Interviewer: The starting design is a 67-residue minibinder against acyl-CoA thioester hydrolase.

Target: MAEKPSLGETRVRVRYAETDQMGVVYHANYLIWFEVGRVEFIRQLGLDYKSMEREEGCGIAVVDAKVRYRLPARYDDELIVRTQLEAARGAVIRFGYKIVRAVDNVLLCEGETVHVVVGADMKKRALPQKYAERFAAHLIS

Starting design: SYVERAAREIRRFLRENPHYRLLGLFYDEDEDEVHAILRDEEMGVTFHFIFPASEEGLEDFVRMLRP

Folding the sequences together gives this model.
Amino acid sequence: MAEKPSLGETRVRVRYAETDQMGVVYHANYLIWFEVGRVEFIRQLGLDYKSMEREEGCGIAVVDAKVRYRLPARYDDELIVRTQLEAARGAVIRFGYKIVRAVDNVLLCEGETVHVVVGADMKKRALPQKYAERFAAHLIS
Amino acid sequence: SYVERAAREIRRFLRENPHYRLLGLFYDEDEDEVHAILRDEEMGVTFHFIFPASEEGLEDFVRMLRP
Repeated sequence: MAEKPSLGETRVRVRYAETDQMGVVYHANYLIWFEVGRVEFIRQLGLDYKSMEREEGCGIAVVDAKVRYRLPARYDDELIVRTQLEAARGAVIRFGYKIVRAVDNVLLCEGETVHVVVGADMKKRALPQKYAERFAAHLIS
Repeated sequence: SYVERAAREIRRFLRENPHYRLLGLFYDEDEDEVHAILRDEEMGVTFHFIFPASEEGLEDFVRMLRP
């Protein structure tokens, strides 16, 4: 039986539109890849953002982010975005990320995002129980 | 030095992007690397660039910063 992919891994390929004339990716575009990884991580837990908004009336707002770059991503690189849930307490969630080049597993960047759960009124709310339970079961120790 | 060259490129970038702030710029002699730390105050994001003190490293940094 084939080995299952690790939780929190997803693949993206760098598109020409994400790069400058020399094929180098602009530093802010990495945040989009973090979002891709975060959304996929949540889906792998059997959850999704759209259901949380529709059924629970709340969303997850980014309130802080940090990115540390070691090497640039370039046009047509295949990247593995590795996402980890680092903290989930009350209304506050923190994700960690590592982005590696798939061909040689070289680390290109790492980062983290901090989020607050908010309702439609933009006030802080506790993570709904279903989400809190799934997140608690998948925290990095 | 590569730090001085990075500083010039960063000053140019900040003039064009006034919502960014330079938080730190230094040379790590143990690793032979330059560190540049910038914050986008509008997005609330801190970007930390680490690159070799070399022509290739500086070029990569500049292109990542201002493609």

How does it sit?

Designer: All structures and outcomes here are computed predictions, with no assay behind them. The binder's third strand pairs with a target strand, making backbone hydrogen bonds to target A65, V67 and Y69. From that strand, F47 and F49 rest against target H27 and Y69. The binder's second helix presents D60, R63 and M64 to the neighbouring target loops and helix.

Interviewer: What happens with H48->Y and R63->H?

Designer: Together they are predicted to boost binding, and this variant becomes the working design. Y48 keeps the strand pairing and the contact with target R68, and also reaches target K66. H63 trades a salt bridge to target D20 for a hydrogen bond and packing, staying against target M22 and V24. Either mutation could be responsible.

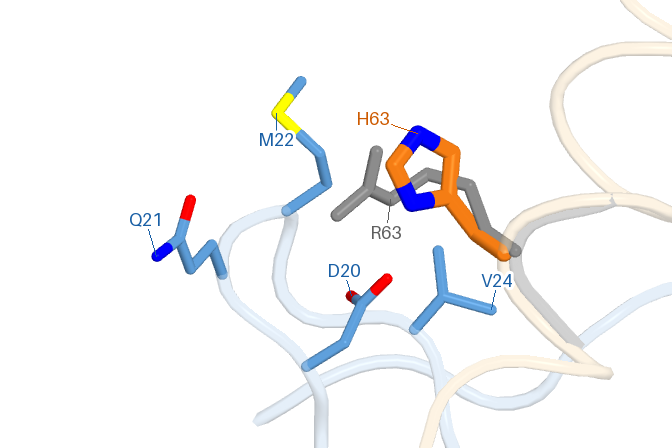
R63->H beside target D20, M22 and V24, with the old side chain gray, the new one orange and target residues blue. Dashes in these pictures mark polar contacts in a single prediction; only those that persist from model to model count as bonds in the text.

Interviewer: And M64->N?

Designer: It is predicted to be severely damaging. Methionine nestles among target Y30, Y69 and P72. Asparagine keeps the hydrogen bonding to target H27 but leaves all three, suggesting that it is too short and polar for this hydrophobic patch.

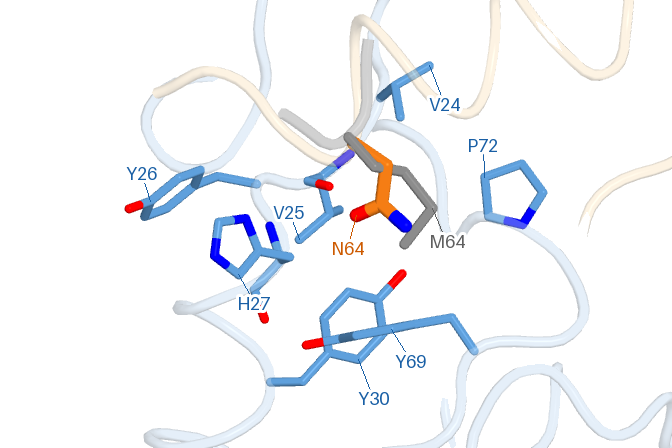
M64->N with target H27, Y30, Y69 and P72.

Interviewer: What about D60->W with M64->G?

Designer: The pair is predicted to diminish binding. W60 gives up a salt bridge to target R74 and lies along target residues 69 to 72, while G64 has no side chain to pack. The binder shifts, and its F13 and Y20 lose target H27.

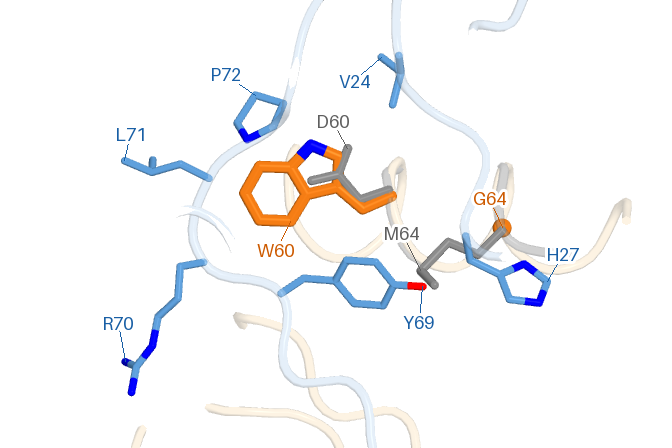
D60->W and M64->G near target H27, Y69 and P72, with the old binder laid onto the new pose.

Interviewer: How do F49->Y and P67->N fare?

Designer: They are predicted to diminish binding sharply. F49 normally meets target H27 and Y69, and the binder's terminal P67 meets target Y26. Both replacements add polarity, but the variant cannot be placed reliably, so its contacts offer no explanation.

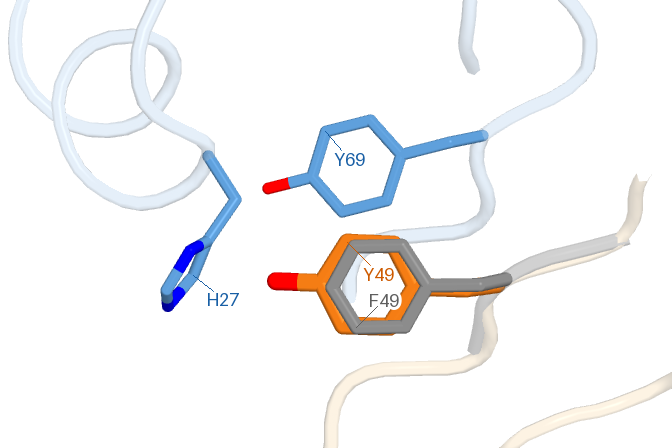
F49->Y near target H27 and Y69, with the variant laid onto the earlier design's pose.

Interviewer: And V45->A with F49->V, both in the third strand?

Designer: These are predicted to be tolerated, but without a gain the working design stays. A45 only grazes target L31 and A65, where valine packs, and V49 keeps target Y69 but loses H27. Some bulk seems dispensable at both positions.

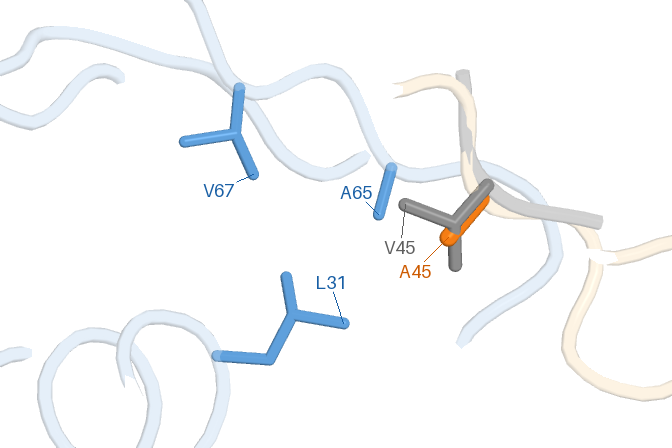
V45->A with target L31, A65 and V67.

Interviewer: What do Y20->M and Y48->I do?

Designer: Predicted binding is about unchanged. In the first strand, M20 loses tyrosine's hydrogen bond and packing with target H27. I48 retains the strand pairing and both target K66 and R68, so an aromatic ring appears unnecessary there.

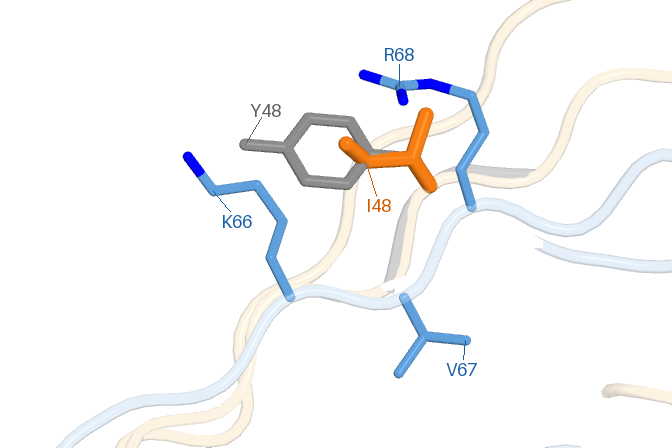
Y48->I with target K66, V67 and R68.

Interviewer: How about M64->Y?

Designer: Tyrosine is predicted to be tolerated. Like methionine, it covers target Y30, Y69 and P72, which may be why it serves. An added hydrogen bond to the backbone of target L71 brings no clear benefit, and M64 stays.

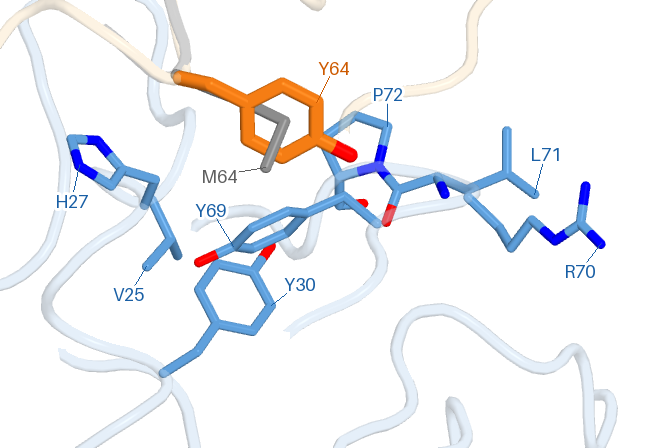
M64->Y with target Y30, Y69, L71 and P72.

Interviewer: And F47->I with Y48->V?

Designer: This variant is predicted to be highly damaging. F47 spans target H27, A28, L31, V67 and Y69, whereas isoleucine reaches only H27 and Y69. V48 loses target K66. Its backbone hydrogen bonds survive, suggesting that strand pairing needs side-chain packing too, though the blame cannot be divided.

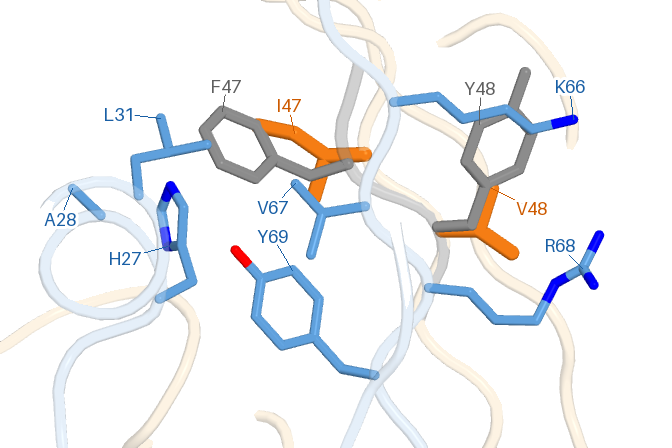
F47->I and Y48->V with target H27, A28, L31, K66, V67 and Y69.

Interviewer: What comes of Y20->W and R66->K?

Designer: They are predicted to diminish binding greatly. W20 still touches target H27 but loses the hydrogen bond, and binder F13 loses its H27 contact. In the binder's tail, K66 drops faint contacts with target D20 and Y26. Tryptophan might crowd its surroundings, but neither mutation is isolated.

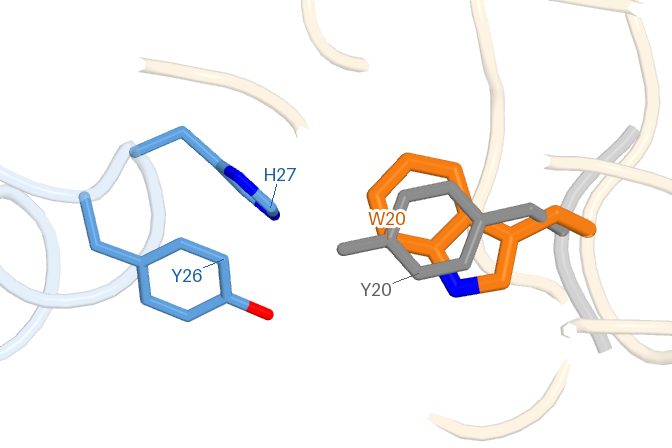
Y20->W with target Y26 and H27.

Interviewer: What about I50->V with M64->F?

Designer: The combination is predicted to be neutral. V50 keeps its backbone bond to target Y69 but no longer leans on target R68 and R70. F64 covers methionine's patch and adds target L71, again suggesting room for a ring.

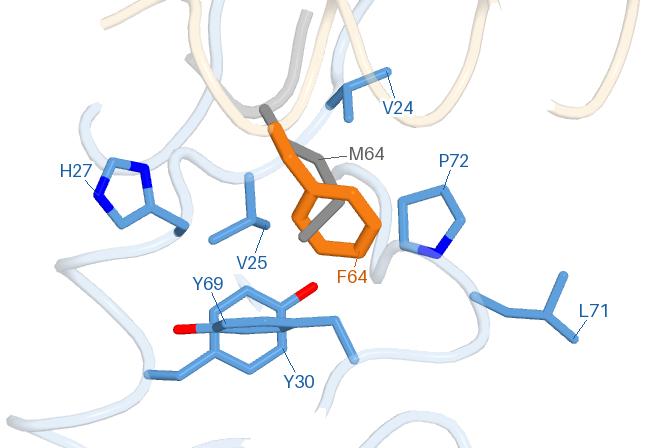
M64->F with target Y30, Y69, L71 and P72.

Interviewer: And E33->M with M64->L?

Designer: That pair is predicted to be damaging. In the second strand, M33 loses glutamate's salt bridge to target R70, and binder I50 also parts from R70. L64 keeps methionine's contacts, so the loss around target R70 is a plausible cause, although leucine's branched shape could contribute.

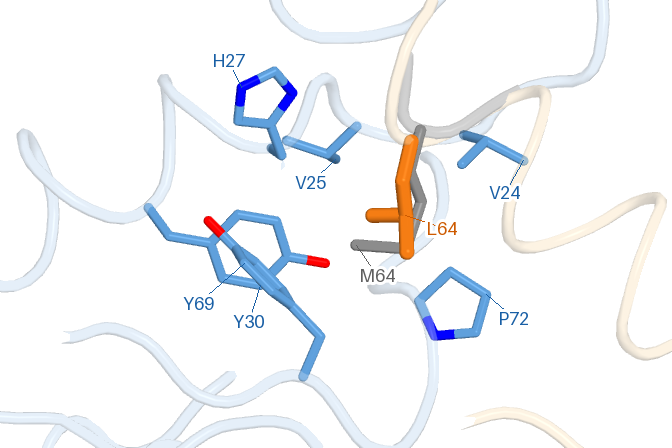
M64->L with target H27, Y30, Y69 and P72.

Interviewer: How do Y20->H and R39->E compare?

Designer: They leave predicted binding much the same. H20 has no lasting contact with target H27, and reversing the charge at binder position 39, in the second strand, removes a salt bridge to target D64. Neither interaction looks essential.

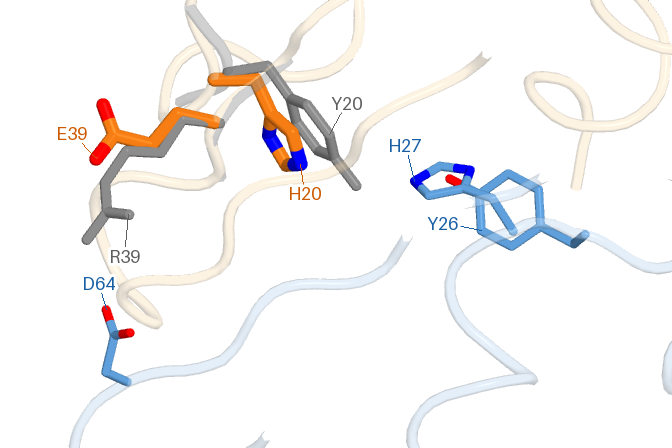
Y20->H and R39->E with target Y26, H27 and D64.

Interviewer: What does D60->L do?

Designer: It is predicted to diminish binding. Leucine still rests on target P72 but cannot form aspartate's salt bridge with target R74. That points to a role for negative charge at this spot on the helix.

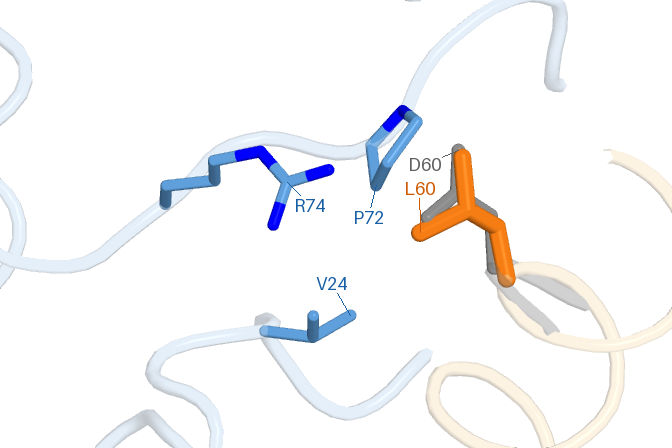
D60->L with target V24, P72 and R74.

Interviewer: And F47->W?

Designer: Tryptophan is predicted to be damaging. It touches the same target residues as phenylalanine, so the contacts don't explain this. The larger ring may fit less comfortably between the target's helix and strand.

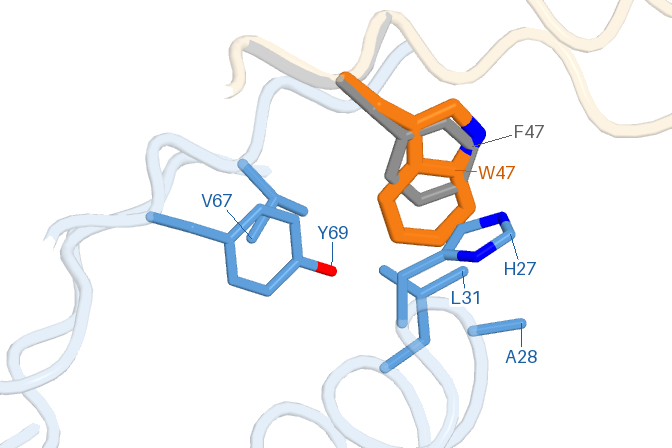
F47->W with target H27, A28, L31, V67 and Y69.

Interviewer: What about A53->P?

Designer: It is predicted to be advantageous, and joins Y48 and H63 in the working design. Neither alanine nor proline holds a contact with the target from this loop after the third strand. Proline restricts backbone motion and might steady the loop, but that is an inference.

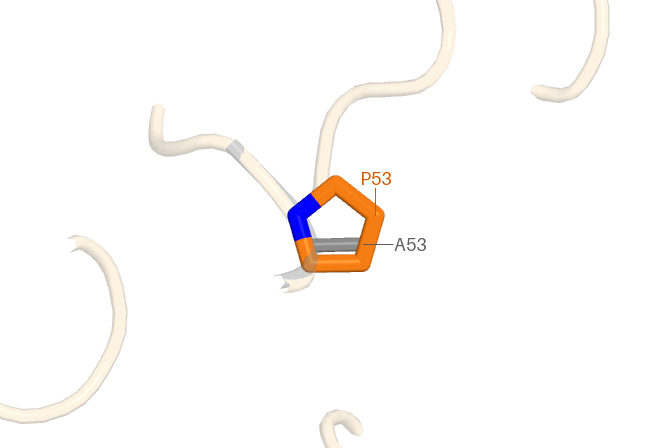
A53->P, with no target residue close enough to be drawn.

Interviewer: How does R39->A fare?

Designer: Alanine is predicted to be tolerated, though it isn't carried forward. The salt bridge to target D64 disappears, this time with no accompanying mutation, strengthening the case that it contributes little.

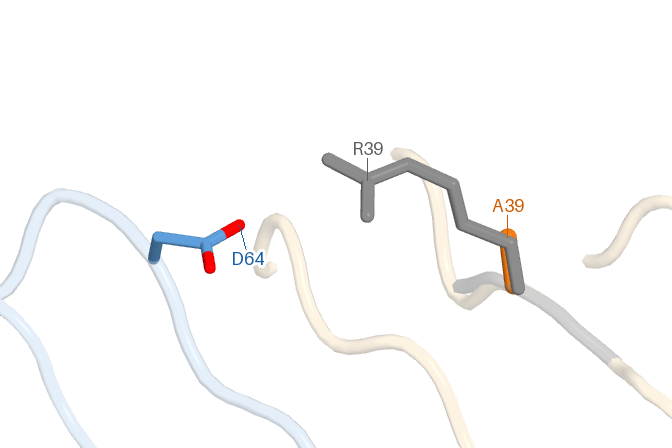
R39->A with target D64.

Interviewer: And R8->A with R66->F?

Designer: Little change in binding is predicted. Position 8, in the binder's first helix, makes no lasting target contact either way. F66 merely brushes target D20 and Y26, as arginine does.

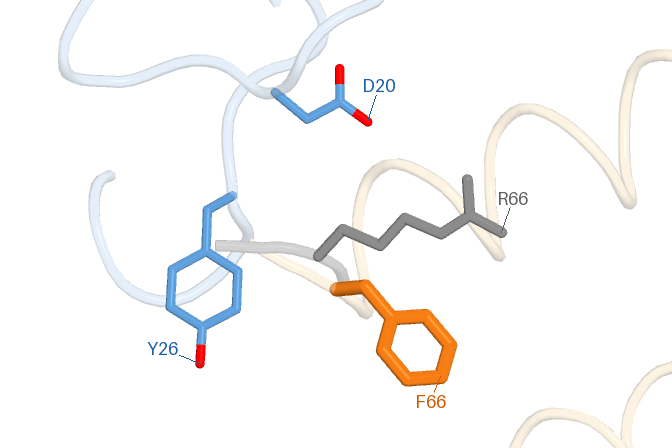
R66->F with target D20 and Y26.

Interviewer: What happens with Y48->W?

Designer: This mutation is predicted to diminish binding. Tryptophan keeps the backbone bonds and target R68 but loses target K66. Tyrosine and isoleucine both touch K66, so lying against the hydrocarbon stems of both basic residues may matter more than size.

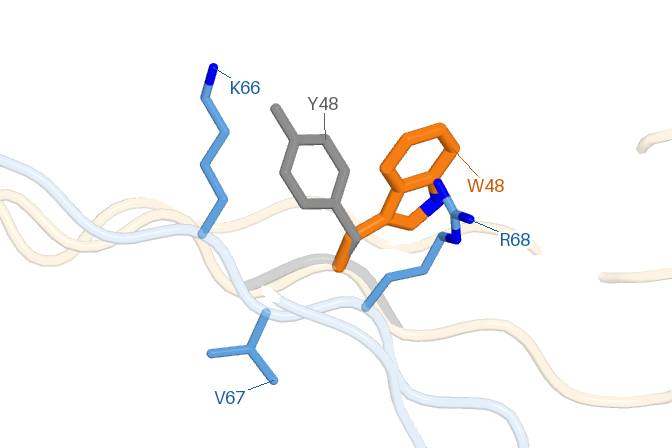
Y48->W with target K66, V67 and R68.

Interviewer: And H63->R?

Designer: Restoring arginine is predicted to be damaging, so H63 stays. The salt bridge to target D20 returns, and both side chains lie against target D20, M22 and V24. This isolates a preference for histidine, perhaps because its compact ring suits that loop better than a long, flexible chain.

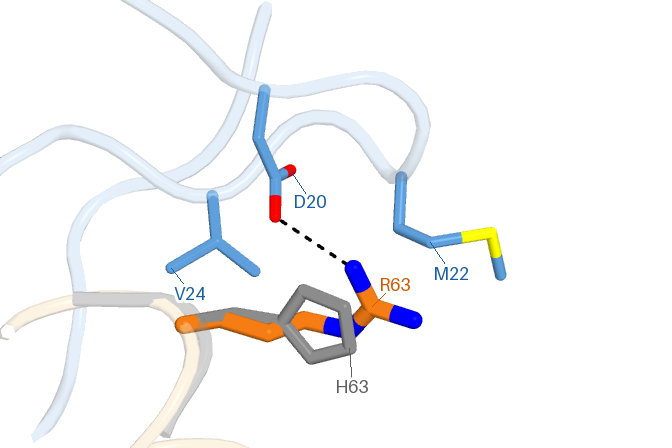
H63->R with target D20, M22 and V24.

Interviewer: Which design comes out best overall?

Designer: The one carrying H48->Y, A53->P and R63->H, which together are predicted to boost binding greatly over the start. Its interface is modelled with confidence.

Final design: SYVERAAREIRRFLRENPHYRLLGLFYDEDEDEVHAILRDEEMGVTFYFIFPPSEEGLEDFVHMLRP

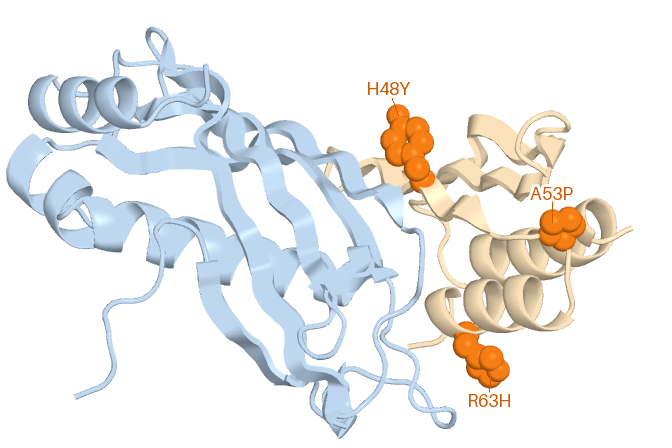
The final complex, with the target pale blue, the binder pale orange and the side chains that differ from the start as orange spheres.

Interviewer: So what does this target want from a binder?

Designer: The predictions favor a strand paired with target A65, V67 and Y69, carrying phenylalanine at binder position 47 and, at 48, a side chain such as tyrosine that meets both target K66 and R68. On the binder's second helix, they favor aspartate at 60 facing target R74, histidine at 63 beside target D20, and methionine or an aromatic ring at 64 against target Y30, Y69 and P72. Proline is preferred at binder position 53, while 39, 45 and 50 appear more forgiving.

In the binder, the predictions argue against tryptophan at 47 or 48, a small polar residue at 64, and losing the charge at 60. With less certainty, because they come only from paired mutations, they also discourage isoleucine at 47, tryptophan at 20, tyrosine at 49 and removing glutamate at 33.